Interviewer: The target is a STAS domain-containing protein, possibly just one domain of it: MVSDRQSIDVTRQQRVAVVFFRDELDLKDTAEATLALSRALTDTSTAGTLLDLSGLTFADSTQLNVILRAHAEHQDALRPFVLAGPYRSGVARLLEVTGVTDVLDLSDTVEDGIRRVHLLCDTARASAPEDTRH

The starting binder is a nanobody: EVQLVESGGGLVQAGGSLRLSCAASGRTDGIINMGWFRQAPGKERTFVARIRWREGITYYADSVKGRFTISRDNAKNTVYLQMNSLKPEDTAIYYCAALAKISSSRYYFYWGQGTQVTVSS

Predicted starting complex, target first:
């Protein structure tokens, strides 16, 4: 029987593009994961991207490398990119021991992550010189 | 792109010491961190130690704290693992790993081929 539940999905919540990674992801899921993160990256109607990992039970270094690429692309686009938990123990361990916590912006929950995206977006607007007429 | 080559493994008696080396080559100017993992026979690969490349901040698994020391030589793109007070349970294949920025928008997590460490009584 083929499961009809999507392991990778994109929605919007509170003007944030929310990408879900769920269940077990491996090499076969790389293209779909990349496309979902690319769609979120280009969604200019939102303040940024949240990657919800709370449903993820397994990922390998292939999926880690997909996430790292998305992070770099969001940095280049000056777009917030935040990961959200709660992280299942295997995923939390993968993130910690690989040291991607040195690079990625992580939140403990989806709600905290959404707030973080808006804070980053609002901080950039507050710093912008557009408030100043010449 | 980045290649990692481990060396320094071998057979050693319990209580002895070994020093592992891992040299990074290729596109190495973006290394963010390097570290070591190990895999005992029939077991999953587990974390040993990691060092943040620029800052020099180190992290250790509880099982090796006080016995193992990770260090780096940035000029040689090399990370070291000094293993002291070795125990038979330290027997494993030791894998070097690195997180690197390899271009303006690309990051990658790399593995070496592994080096065997065997600790006998």

With residues numbered sequentially along each chain, rather than by an antibody scheme, where does it sit?

Designer: On a mostly helical surface, roughly target residues 61–76 and 93–103. The binder's framework residues F37 and F47 rest on target V97, while its CDR2 reaches target E96 and D102. Its CDR3 covers target L64, N65, T98 and their neighbours. All structures and binding effects here are computed predictions, with no laboratory measurement behind them.

Interviewer: The first variant is N33L in CDR1, where the asparagine only grazes target T98 and G99. What happens?

Designer: It is predicted to be highly advantageous and becomes the current lead. Leucine packs against T98, binder Y59 gains contact with target V97, and binder L99 shifts from target V100 to G99. A compact, nonpolar side chain probably fills this spot better than a polar amide.

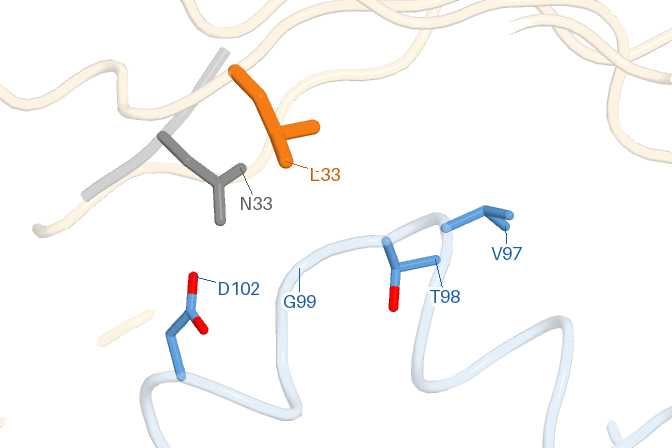
N33L beside target T98 and G99, with the old side chain gray, the new one orange and target residues blue. In every panel, a dashed line is a polar contact in that particular model; the description keeps to bonds found in a majority of the models.

Interviewer: Next come K101R, R106K and Y108F in CDR3. K101 has no steady contact, R106 touches target A72 and forms a salt bridge with D76, and Y108 lies against target N65.

Designer: The combination is predicted to be advantageous, so all three join the current lead. R101 still lacks a steady partner, K106 keeps the arginine's contacts, and F108 reaches target R69 as well as N65. Binder Y107 also picks up target H71. The loop may sit more snugly, but no single edit can take the credit.

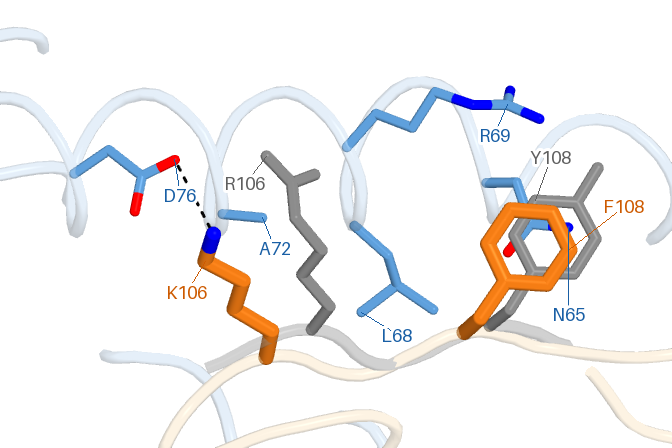
R106K and Y108F with target N65, R69, A72 and D76.

Interviewer: What about R52Y in CDR2? The arginine forms a salt bridge with target D102.

Designer: That is predicted to be damaging, and R52 stays. Tyrosine hydrogen-bonds to D102, but a neutral hydroxyl is probably a poor substitute for a positive charge beside this acid.

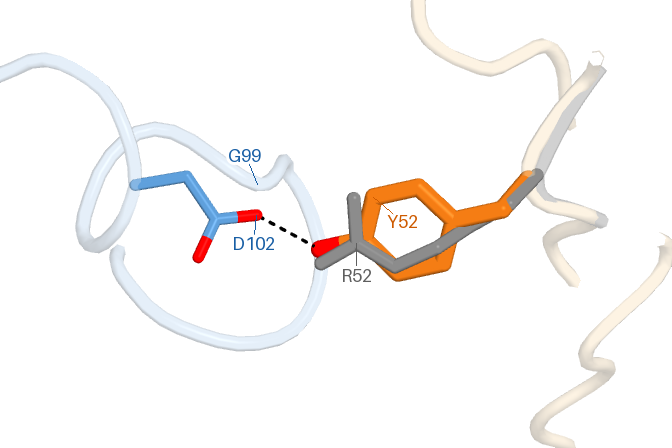
R52Y near target G99 and D102.

Interviewer: Now R52F, L99W and Y107F together. The old residues meet target D102, G99, and H71 with V103, respectively.

Designer: This variant is predicted to be severely damaging, with no reliable placement on the target, and is dropped. Phenylalanine cannot pair with D102's charge and tryptophan may crowd the site, but their effects cannot be separated.

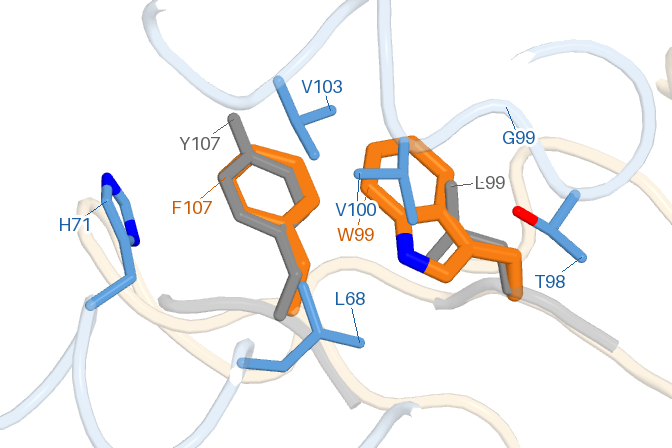
L99W and Y107F overlaid on the current lead's pose, near target H71, G99 and V103.

Interviewer: Binder F109 packs against target L64 and T98, and its backbone hydrogen-bonds to N65. How does F109Q fare?

Designer: On its own, it is predicted to be very damaging, so phenylalanine stays. The binder no longer settles into a trustworthy pose. Glutamine has the same backbone, which points to the large nonpolar ring as the important loss.

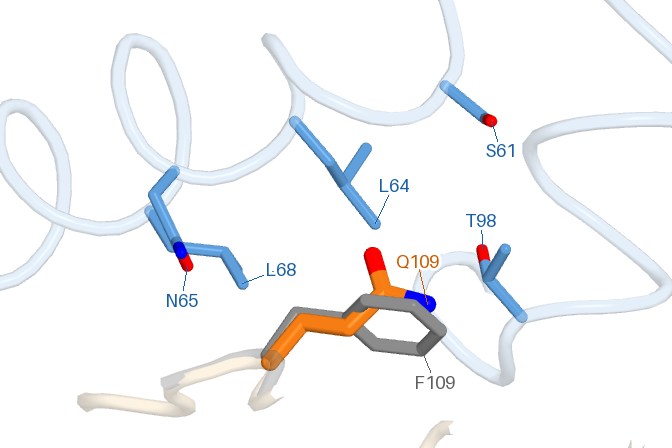
F109Q overlaid on the current lead's pose, near target L64, N65 and T98.

Interviewer: And Y107F alone? The tyrosine lies against target H71 and V103.

Designer: It is predicted to be tolerated, with no real change, and the current lead keeps tyrosine. Phenylalanine makes the same contacts, so the hydroxyl seems dispensable. That also makes this edit an unlikely culprit in the variant with R52F and L99W.

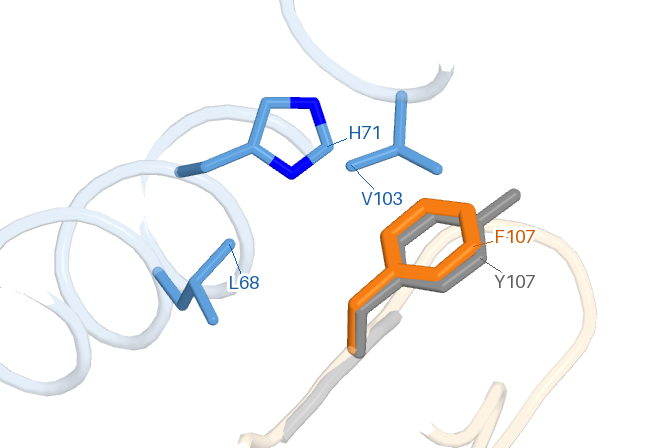
Y107F beside target L68, H71 and V103.

Interviewer: Take L99S, K106P and F109D. L99 touches target G99, K106 meets A72 and D76, and F109 meets L64, N65 and T98.

Designer: Together they are predicted to be heavily damaging and are discarded. No dependable pose emerges. Serine offers less packing, proline removes a charge and constrains the loop, and aspartate brings charge to a nonpolar contact. Any of these could contribute.

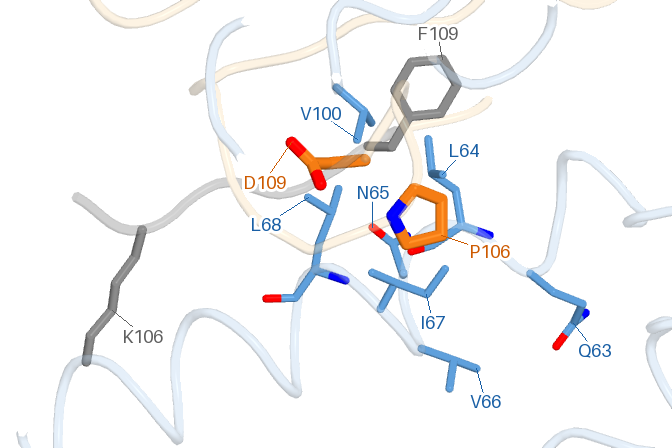
K106P and F109D overlaid on the current lead's pose, near target L64, N65 and L68.

Interviewer: Another variant combines L33N, K106R and F109L. L33 rests on target T98, while K106 and F109 have the contacts just described.

Designer: It is predicted to be strongly damaging, and the current lead stands. R106 and L109 preserve those contacts, but N33 only brushes T98 and G99. Binder Y59 loses target V97, although binder F37, R50 and L99 gain contacts nearby. Undoing N33L plausibly explains much of the decline, though the other edits may share the blame.

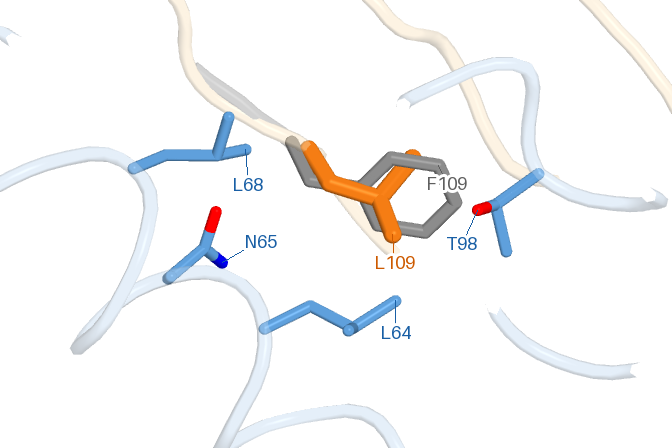
F109L beside target L64, N65 and T98.

Interviewer: What of L33P, R50K and F109L? L33 touches target T98, R50 hydrogen-bonds to the backbone of target E96, and F109 spans L64, N65 and T98.

Designer: This set is predicted to be very damaging and is left behind. K50 hydrogen-bonds to the backbones of E96 and V97 and packs against V97. However, proline scarcely reaches T98, L109 loses L64, and binder Y59 loses V97. Thinner packing may outweigh the added hydrogen bonding.

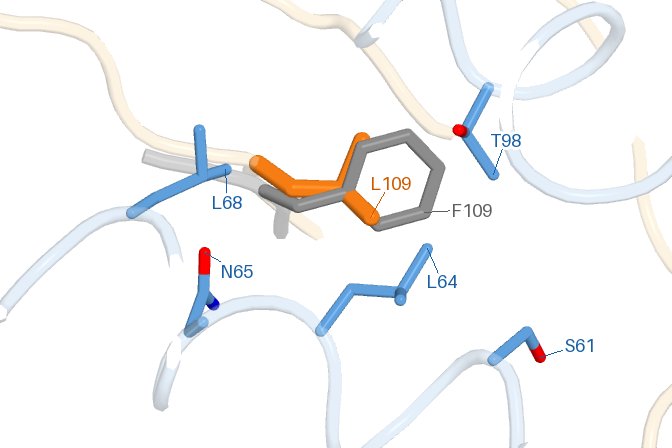
F109L with target S61, L64, N65 and T98.

Interviewer: Binder Y59 rests on target V97. What does Y59R do?

Designer: The edit is predicted to be tolerated, leaving things about level, and is not adopted. Arginine forms a salt bridge with target E96, while binder R50 moves its backbone hydrogen bond from E96 to V97. The new charge pair may simply offset the lost packing.

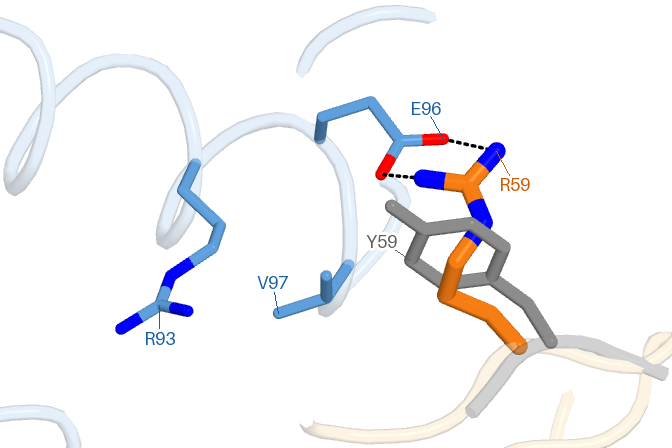
Y59R near target R93, E96 and V97.

Interviewer: And L99T, where the binder's leucine lies against target G99?

Designer: It is predicted to be severely damaging, so leucine remains. Threonine hydrogen-bonds to the backbone of target T98, and binder F109 and W111 gain contacts with target S61, but binder R50 loses its bond to E96. The new polar contacts apparently cannot replace leucine's nonpolar fit.

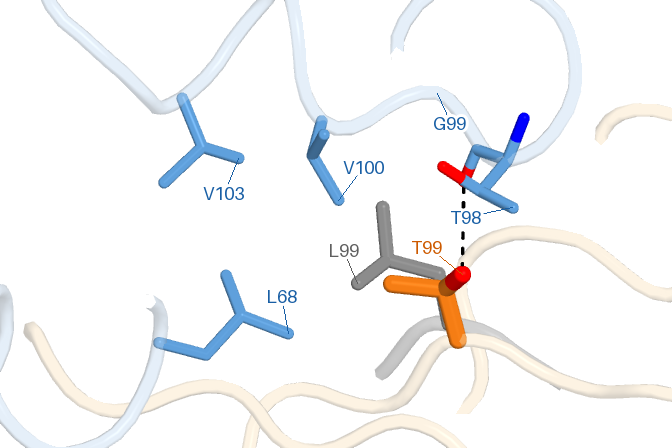
L99T beside target T98, G99 and V100.

Interviewer: Consider L33W, S105T and Y107S. L33 touches target T98, S105 touches Q75, and Y107 touches H71 and V103.

Designer: The prediction is that they are highly damaging, with no credible pose, and none is kept. Tryptophan may be too bulky at 33, and serine removes the ring at 107, but the cause is unresolved.

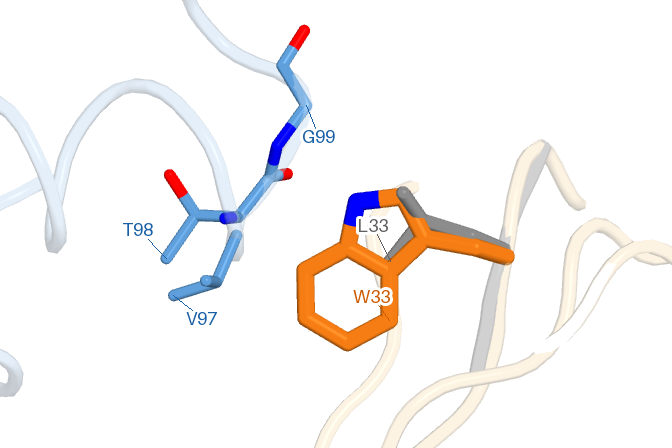
L33W overlaid on the current lead's pose, near target V97, T98 and G99.

Interviewer: How about L33Y alone, again replacing the leucine on target T98?

Designer: It is predicted to be damaging, and L33 stays. Tyrosine packs against target G99 and D102 instead and hydrogen-bonds to D102. Binder L99 gains target V100, but binder Y59 loses V97. The larger ring probably cannot sit where leucine does.

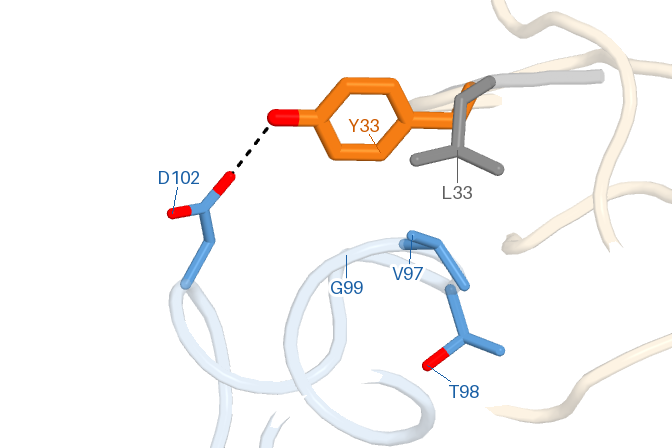
L33Y with target T98, G99 and D102.

Interviewer: Binder F108 lies against target N65 and R69. What happens with F108L?

Designer: That is predicted to be tolerated, making little difference, and the current lead is unchanged. Leucine keeps R69 but gives up N65, suggesting that an aromatic ring is optional here.

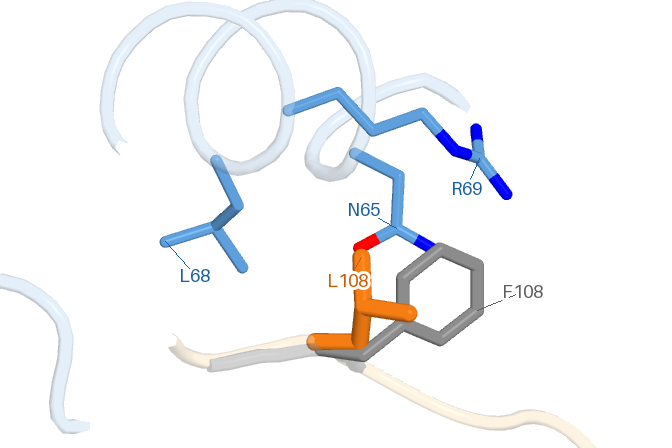
F108L beside target N65, L68 and R69.

Interviewer: And S105A, where the serine touches target Q75?

Designer: With essentially no change, it is predicted to be tolerated, though serine is retained. Alanine also touches Q75, so the hydroxyl probably adds little.

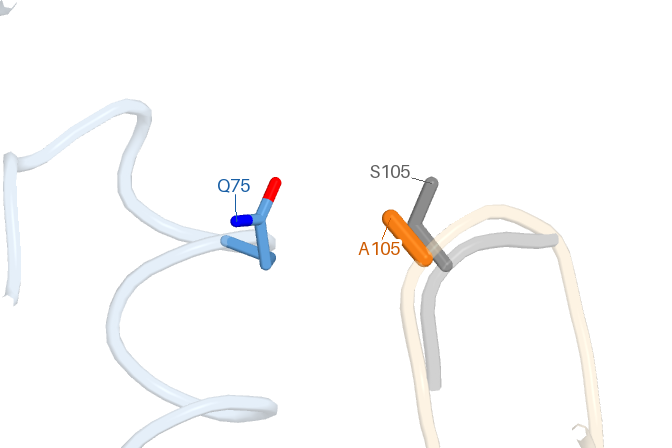
S105A beside target Q75.

Interviewer: Now Y107G, F108L and F109P. Between them, the old rings contact target H71, V103, N65, R69, L64 and T98.

Designer: They are predicted to be severely damaging and are rejected, with no convincing pose. Since F108L alone is tolerated, suspicion falls on the others. Glycine removes a packing side chain, while proline replaces the aromatic ring at 109 and cannot donate a backbone hydrogen bond.

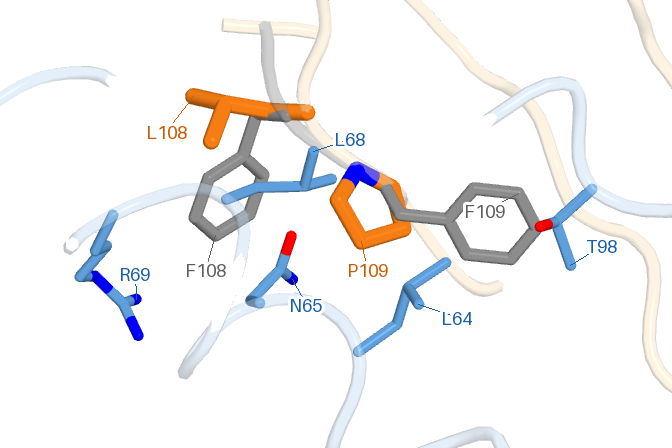
F109P and F108L overlaid on the current lead's pose, near target L64, N65, R69 and T98.

Interviewer: Which design comes out best overall?

Designer: The one carrying N33L, K101R, R106K and Y108F. It is predicted to be far better than the start, with a confidently modelled interface: EVQLVESGGGLVQAGGSLRLSCAASGRTDGIILMGWFRQAPGKERTFVARIRWREGITYYADSVKGRFTISRDNAKNTVYLQMNSLKPEDTAIYYCAALARISSSKYFFYWGQGTQVTVSS

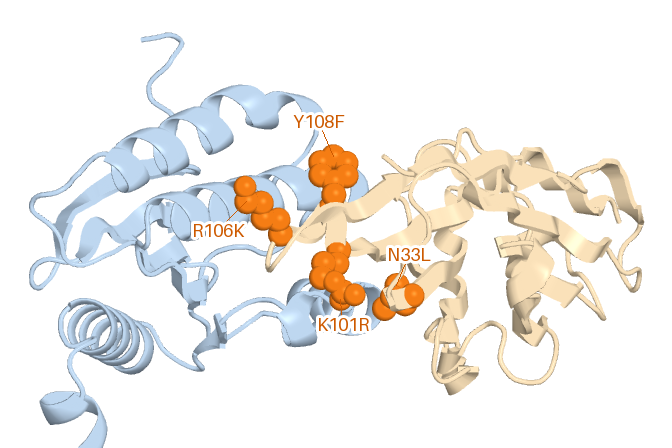
The final complex, with the target pale blue, the binder pale orange and side chains that differ from the start as orange spheres.

Interviewer: So what does this target want from a binder?

Designer: The predictions favor nonpolar packing around target L64, T98 and G99, supplied by binder F109, L33 and L99. They also favor a positive charge at binder 52 facing target D102. The best design pairs binder K106 with target D76 and R50 with the backbone of target E96, though no edit tests either alone.

There is more freedom elsewhere in the binder: tyrosine or phenylalanine at 107, phenylalanine or leucine at 108, serine or alanine at 105, and tyrosine or arginine at 59. The predictions argue against polar replacements at 33, 99 and 109, bulky rings at 33, and giving up packing or a salt bridge merely to gain a hydrogen bond.